# Fitting a helical minibinder to TraD

Helices that display leucine, isoleucine and phenylalanine beside charged and amide side chains pose a chemical problem: a binder must cover the greasy surface without stranding polar groups away from water. The target here was such a site on the conjugal transfer protein TraD from Pseudomonadota, and the binder was an 81-residue, three-helix miniprotein.

Target sequence: MQVYERTIKELSKLEEQRAKLDLQILDLQKKKNEEFLSLLNKVPSLNLDPMMLIGGLLHAVDEANKKPELKEKWRQAAQKFCKRLPSQKRTKAPQSTSQEAA

Starting binder: SSLVEQFMAAAKSYEDEDAIIQFFSVVIAWVEQKIEKIKKSSSLSDEERREMLREGYSDLDRLRRMKAELVELVERRRAAS

Co-folded model of the target and the binder:
């Protein structure tokens, strides 16, 4: 009986931790989508209709499957684009403390 | 749907599948923003605005259907593996 009750308590604790992680993942996914949308709006001369964007993505994926090295080239090109944006100076929390204060 | 099938064939990993679905979500949001701009435009005639909104909502509906189909096919693939 005591072992069974301890096991139920452990499961409940893990379920709470999982739920907390799920919320954190959802929040990060929302931030990722917002950042992507912001970048899309900053691409110069982007006058494509939405279906052309979808077709362009398909073409890019097909090319990357044929030439896997293109994936890294595109990732690096995107990083360079992001670094040149005037608003990409990240505002971090003040660096006055370590993260040990849990 | 032929585009959806081609995306499914091209997606080689869970990460590919998630990225494709995310891209559809972002394009949908982008179209929603364009629709809001059309609604607010003072330089469009009433007829131009109506036609552009019709096109925008048509694109939005099609994108949402494609995304729903992608999500369903991804779920089916993952359950089979």
């Amino acid at each position: 009986m005591q072992v069974y009750e301890r096991t139920i308590k452990e499961l409940s604790k893990l379920e709470e931790q999982r739920a907390k992680l799920d919320l954190q993942i959802l929040d990060l996914q929302k931030k990722k989508n917002e950042e992507f949308l912001s970048l899309l709006n900053k691409v110069p001369s982007l006058n494509l209709d939405p279906m052309m964007l979808i077709g362009g993505l398909l073409h890019a994926v097909d090319e990357a499957n044929k030439k896997p090295e293109l994936k890294e080239k595109w990732r690096q090109a995107a990083q360079k684009f992001c670094k040149r944006l005037p608003s990409q100076k990240r505002t971090k929390a003040p660096q006055s403390t370590s993260q040990e204060a849990a | 749907s032929s585009l959806v099938e081609q995306f499914m064939a091209a997606a080689k990993s869970y990460e590919d599948e998630d990225a494709i679905i995310q891209f559809f979500s972002v394009v949908i949001a982008w179209v929603e923003q364009k629709i809001e701009k059309i609604k607010k435009s003072s330089s469009l005639s009433d007829e131009e605005r109506r036609e552009m909104l019709r096109e925008g909502y048509s694109d939005l509906d099609r994108l949402r259907r494609m995304k729903a189909e992608l999500v369903e096919l991804v779920e089916r693939r993952r359950a089979a593996s």

All structures and binding outcomes were computed, and none was measured. Each round was compared with the parent sequence, the best design up to that point. Residues belong to the binder unless assigned to the target.

## Round 1: Q6M + F24M

Gln6 on helix 1 lay against target Leu58, and Phe24 on helix 2 against target Ile54. With both methionines installed, the binder was predicted to be far inferior. No reliable complex emerged. Losing a rigid ring may have hurt, but neither substitution was tested alone.

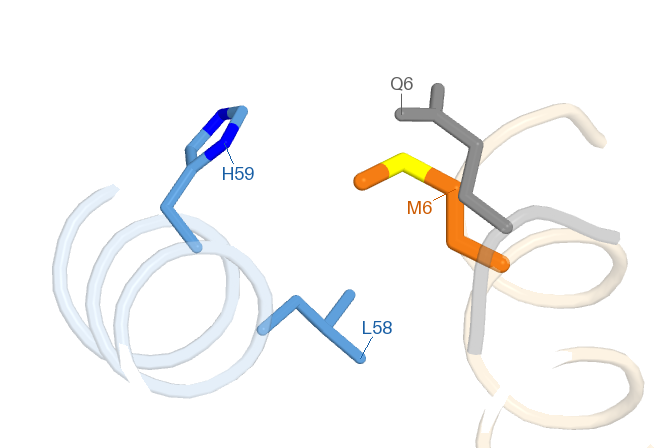
Q6M near target Leu58 and His59, with the old side chain gray, the new one orange and target residues blue. These views use one predicted model apiece and draw its polar contacts as dashes; the text counts only contacts that most of the models share.

## Round 2: Q6R + A9R + A29L

Gln6 touched target Leu58, Ala9 had no steady partner, and Ala29 grazed target Leu37. The variant was predicted to bind more avidly and became the parent sequence. Arg6 kept the leucine contact and added a salt bridge to target Asp62, Arg9 stayed free, and Leu29 brushed target Asn33 and Leu37. Arginine's long stem and charged tip plausibly suited that mixed patch, although the credit could not be divided.

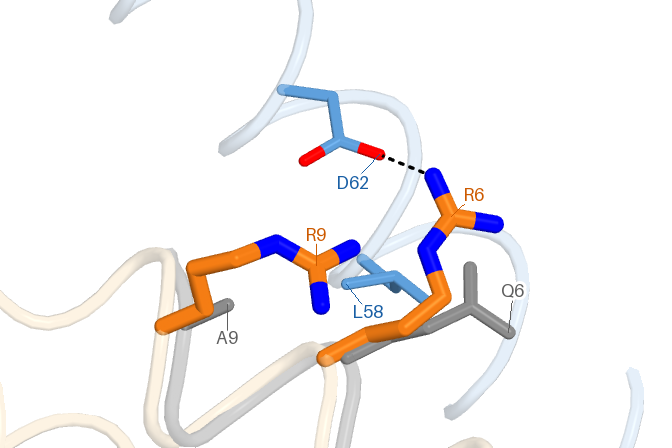
Q6R and A9R with target Leu58 and Asp62.

## Round 3: M52R

Met52 on helix 3 had no lasting target contact. Predicted binding strength was level with the parent sequence, which was retained. Arg52 found no partner either, probably explaining the indifference.

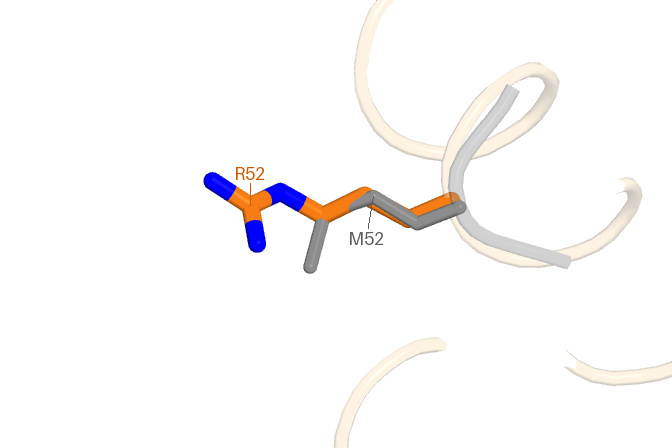
M52R, with no target residue close enough to draw.

## Round 4: F7N + L63M

Phe7 covered target Ile54, Leu57 and Leu58, while Leu63 met target Met51 and Ile54. The modelled interface was much less stable. Asn7 disengaged, Met63 touched target Pro50 and Ile54, and Arg6 lost its partners. A new salt bridge from Asp16 to target Lys71 apparently could not make up for the lost hydrophobic cover.

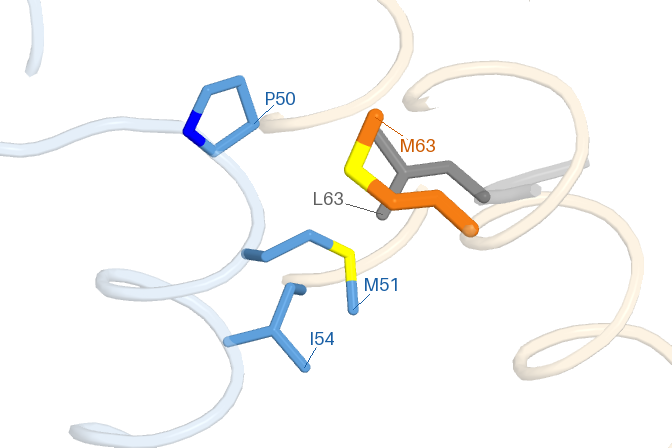
L63M with target Pro50, Met51 and Ile54.

## Round 5: Q22D + F24Y + L29P

Gln22 touched target Lys32 and hydrogen-bonded to target Asn33, Phe24 met target Ile54, and Leu29 brushed target Asn33 and Leu37. This trio was predicted to make a far poorer binder, and its placement was uncertain. Proline lacks the backbone NH that a helix needs, making it one suspect.

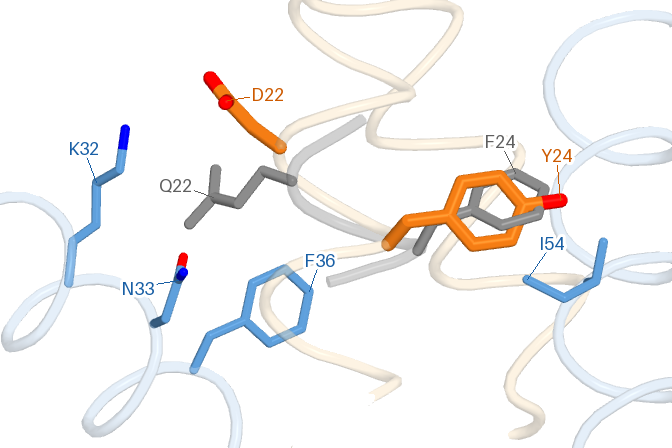
F24Y and Q22D overlaid on the parent's pose, with target Lys32, Asn33, Phe36 and Ile54.

## Round 6: D16T + R76E

Neither Asp16 nor Arg76 steadily engaged the target. The variant was expected to bind more avidly and was carried forward. Thr16 grazed target Val61, Glu76 remained free, and Ile20 gained target Leu57, while the Arg6 salt bridge disappeared. Removing a charge beside hydrophobic surface may have helped, though the contacts explained the gain only weakly.

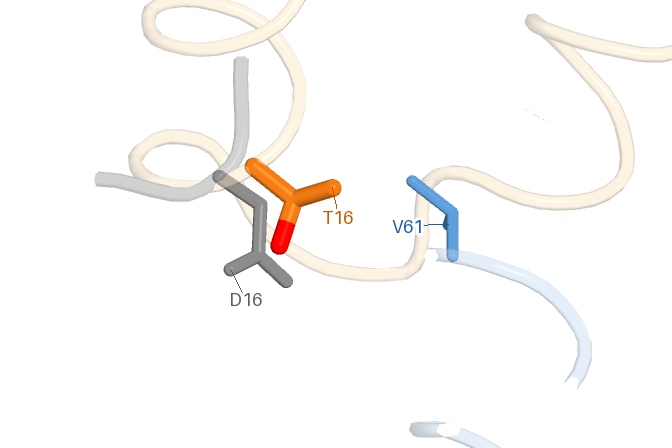
D16T with target Val61.

## Round 7: D61S

Asp61 on helix 3 lacked a steady target partner. Computed binding strength was about the same, so the parent sequence stayed. Ser61 likewise made no regular contact.

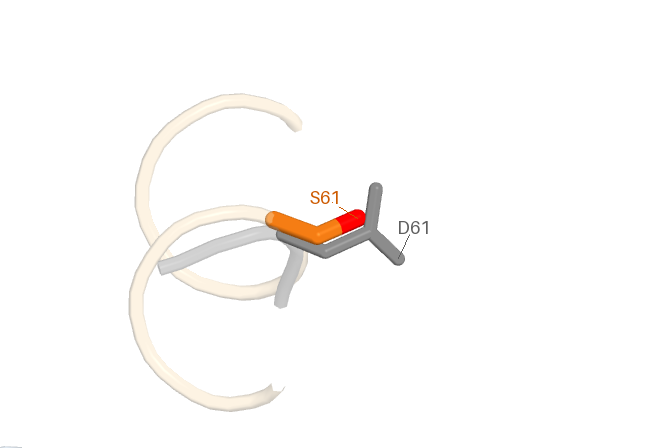
D61S, with no target residue near enough to show.

## Round 8: W30L

Trp30 spread across target Leu37, Leu40, Leu46, Pro50 and Leu53 and hydrogen-bonded to target Asn41. The interface was predicted to be more stable, and Leu30 entered the parent sequence. It touched only target Leu37 and Leu48, but Leu29 settled against target Asn33, Glu34 and Leu37, and Asp59 no longer sat close to the like-charged target Asp49. The smaller side chain perhaps let helix 2 seat better, a reminder that more contacts need not mean a better fit.

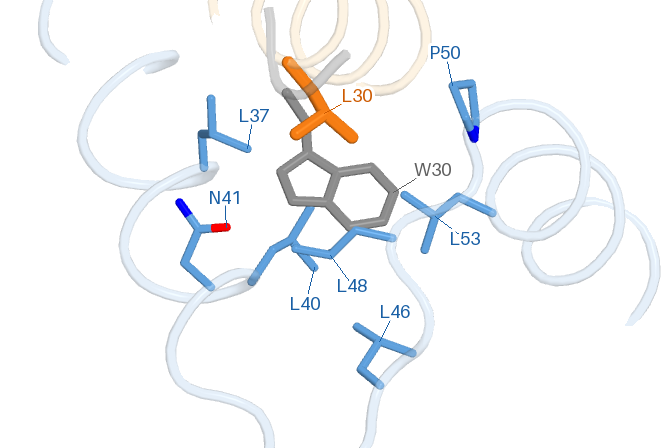
W30L with surrounding target residues, including Leu37, Asn41, Leu48 and Pro50.

## Round 9: F24T + L29Y

Phe24 rested on target Ile54, and Leu29 on target Asn33, Glu34 and Leu37. With this pair installed, the binder was predicted to be far inferior. Tyr29 kept those neighbours and added a hydrogen bond to target Glu34, but Thr24 scarcely reached the isoleucine. That thinner hydrophobic contact was a plausible cause.

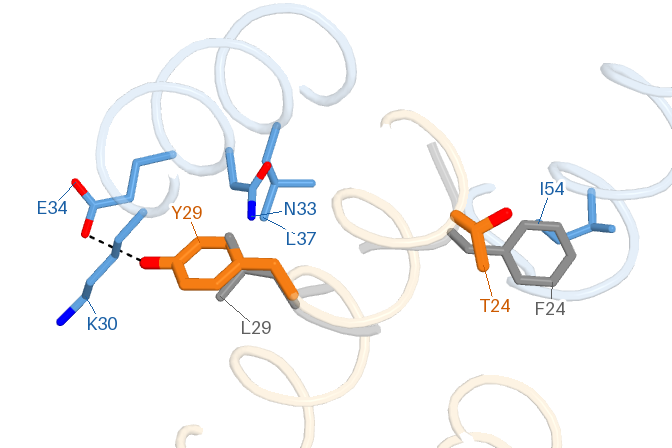
L29Y and F24T with target residues including Asn33, Glu34, Leu37 and Ile54.

## Round 10: F7I + V26I + V27I

Phe7 covered target Ile54, Leu57 and Leu58; Val26 met target Asn33, Phe36 and Leu37; Val27 met target Pro50, Leu53 and Ile54. The variant was expected to bind far less avidly. Ile26 kept its partners, but Ile7 only skimmed target Ile54 and Leu58, and Ile27 lost target Ile54. Every replacement was hydrophobic, so shape evidently mattered too.

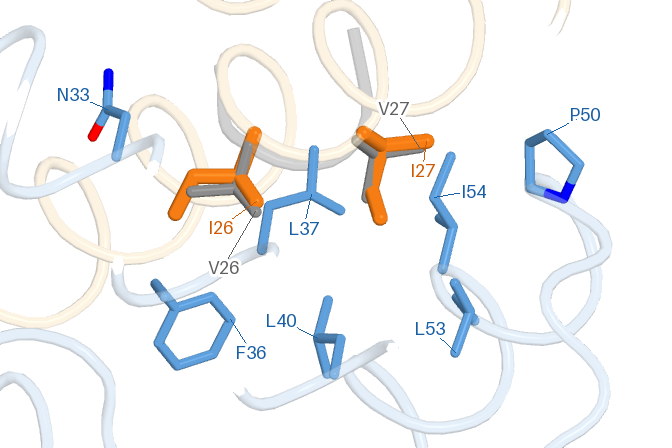
V26I and V27I with target residues including Phe36, Leu37, Pro50 and Ile54.

## Round 11: F24Y + D59E

Phe24 contacted target Ile54, and Asp59 grazed target Pro50. Predicted binding strength fell sharply. Tyr24 kept its contact, while Glu59 leaned on the proline and brought its charge near target Asp49. Phe7 also lost target Ile54 and Leu57. Charge repulsion, a poorly accommodated hydroxyl, or both could have been responsible.

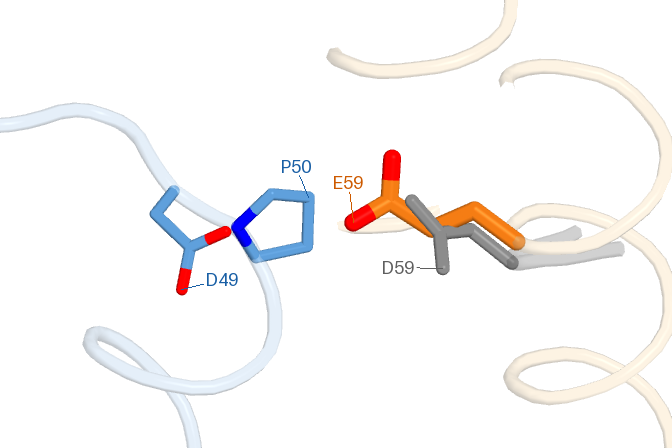
D59E with target Asp49 and Pro50.

## Round 12: L3A + L30E + V31A

Leu3 lightly touched target Met51, Ile54 and Leu58, Leu30 met target Leu37 and Leu48, and Val31 met target Pro50. The interface was computed to be much less stable, with no dependable binding geometry. Trimming two side chains and placing a carboxylate among leucines probably weakened the hydrophobic face.

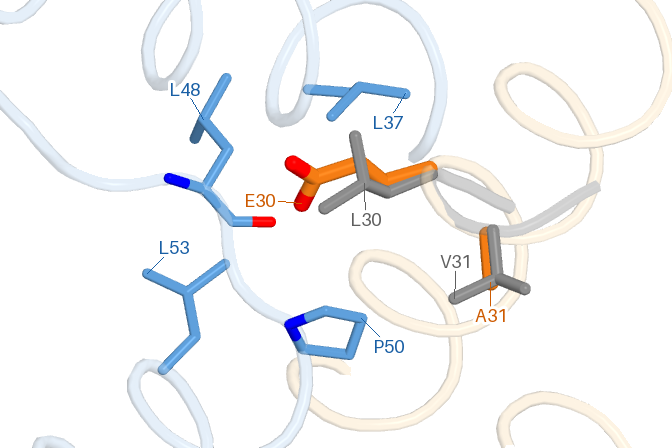
L30E and V31A overlaid on the parent's pose, with target Leu37, Leu48, Pro50 and Leu53.

## Round 13: F7D + F23K + L63R

Phe7, Phe23 and Leu63 converged on target Ile54; both rings also met target Leu57, with Phe7 reaching target Leu58 and Phe23 target Phe36 and Leu53. These substitutions gave a far inferior predicted binder that could not be placed reliably. Burying three charges would presumably have cost too much lost hydration.

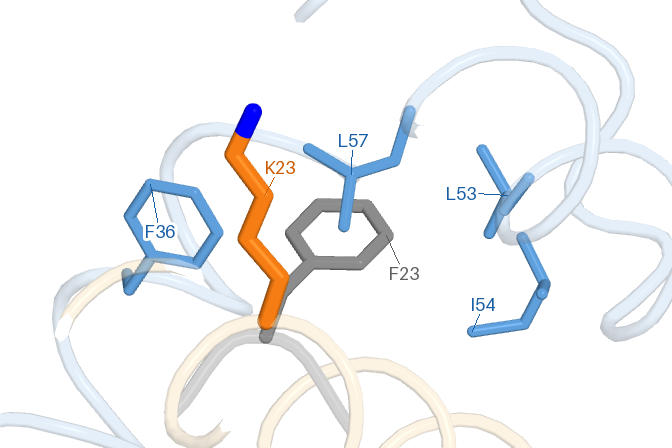
F23K overlaid on the parent's pose, with target Phe36, Leu53, Ile54 and Leu57.

## Round 14: L30R

Leu30 lay against target Leu37 and Leu48. The variant was predicted to bind less avidly. Arg30 kept only target Leu37, and Lys34 lost its hydrogen bond to the backbone of target Leu48. Together with round 8, this suggested a preference for a compact, nonpolar side chain.

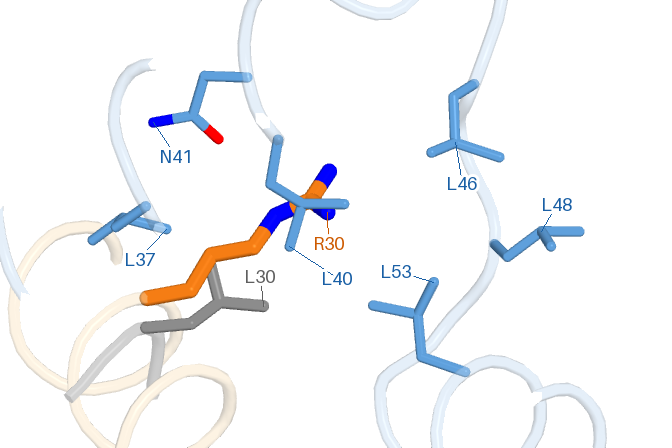
L30R with target residues including Leu37, Asn41 and Leu48.

## Round 15: F7L + D46S

Phe7 spanned target Ile54, Leu57 and Leu58, whereas Asp46 had no steady partner. Computed binding strength was lower. Ser46 stayed free, and Leu7 held both leucines but lost the isoleucine. Despite some new contacts elsewhere, Leu29 loosened and the Lys34 hydrogen bond vanished. Leucine seemed only a partial stand-in for the ring.

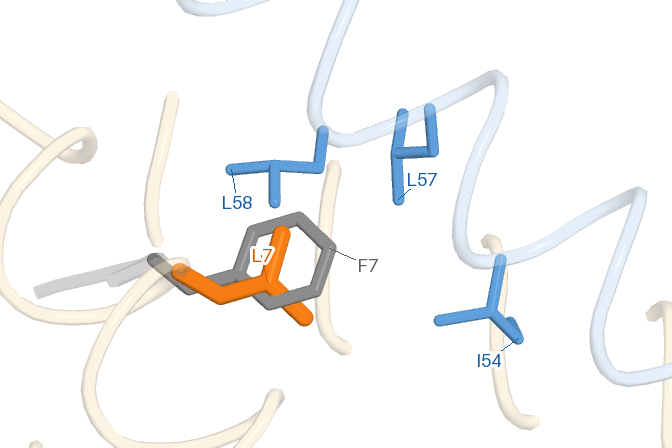
F7L with target Ile54, Leu57 and Leu58.

## Round 16: A10F + V26R + L29N

The Ala10 backbone hydrogen-bonded to target Asn65. Val26 and Leu29 shared target Asn33 and Leu37, also reaching target Phe36 and Glu34, respectively. The predicted interface was far less stable, and no trustworthy arrangement was found. Crowding at position 10 or polar groups against target Leu37 might have explained it.

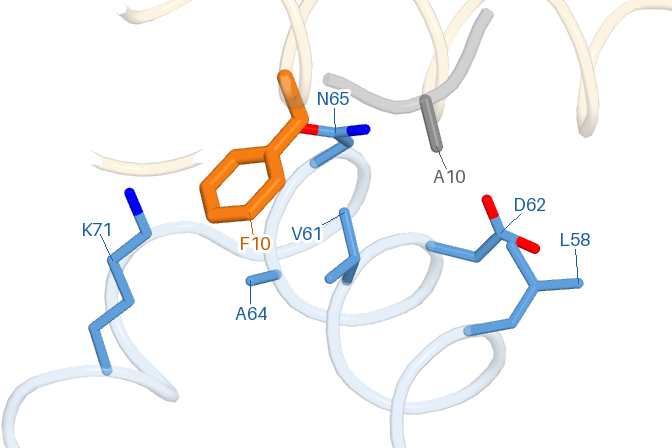
A10F overlaid on the parent's pose, with target residues including Val61, Asp62 and Asn65.

## Round 17: K12T + V27E

Lys12, in a loop, touched target Asn65, and Val27 nestled against target Pro50, Leu53 and Ile54. With both replaced, the binder was expected to be far inferior, and its position was unresolved. A glutamate in that nonpolar hollow was the likelier culprit.

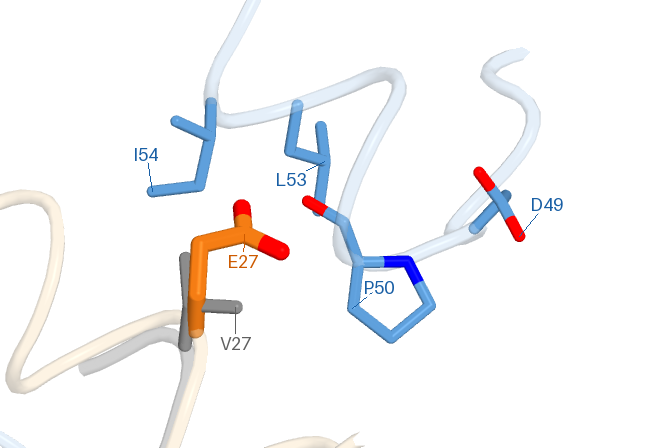
V27E overlaid on the parent's pose, with target Asp49, Pro50, Leu53 and Ile54.

## Round 18: Q22L

Gln22 hydrogen-bonded to target Asn33. The variant was predicted to bind far less avidly. Leu22 touched target Lys32, Asn33 and Phe36 but could not form that bond, suggesting that this edge needed a polar partner.

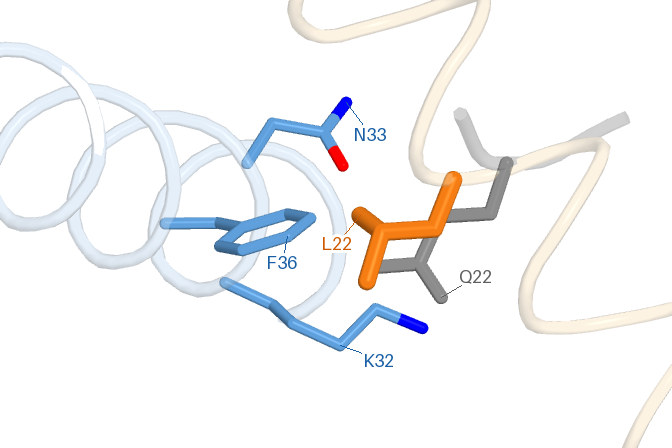
Q22L with target Lys32, Asn33 and Phe36.

## What this target wants

The best design came from round 8 and carried Q6R + A9R + D16T + A29L + W30L + R76E. Its interface was modelled with confidence, and its predicted binding far exceeded that of the start.

Final binder: SSLVERFMRAAKSYETEDAIIQFFSVVILLVEQKIEKIKKSSSLSDEERREMLREGYSDLDRLRRMKAELVELVEERRAAS

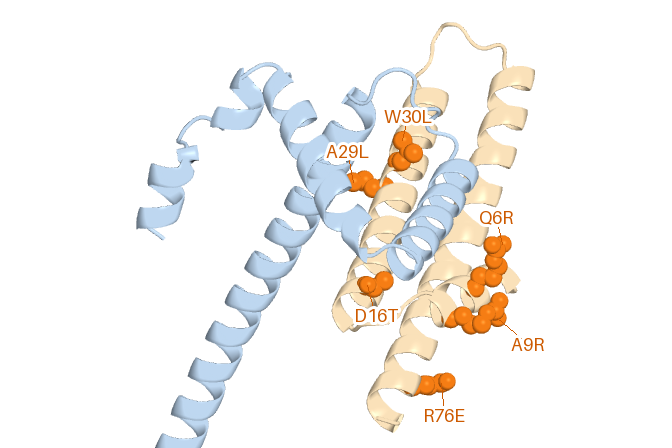
The final complex, with the target pale blue, the binder pale orange and side chains differing from the start as orange spheres.

The predictions favor a hydrophobic centre, with Phe7, Phe23, Phe24, Val27 and Leu63 gathered around target Ile54, and Val26, Leu29 and Leu30 along target Leu37. Most of these were changed only in combination, so their individual importance remains inferred. Single substitutions gave the clearest preferences: leucine over tryptophan or arginine at position 30, and hydrogen-bonding glutamine over leucine at position 22. At the edges, the favored design sets Arg6 against target Leu58 and hydrogen-bonds Lys34 to the backbone of target Leu48 and the Ala10 backbone to target Asn65. Positions 52 and 61 appear tolerant.

The predictions argue against charges in the hydrophobic centre, replacing the phenylalanines, proline within helix 2, and possibly acidic side chains close to target Asp49.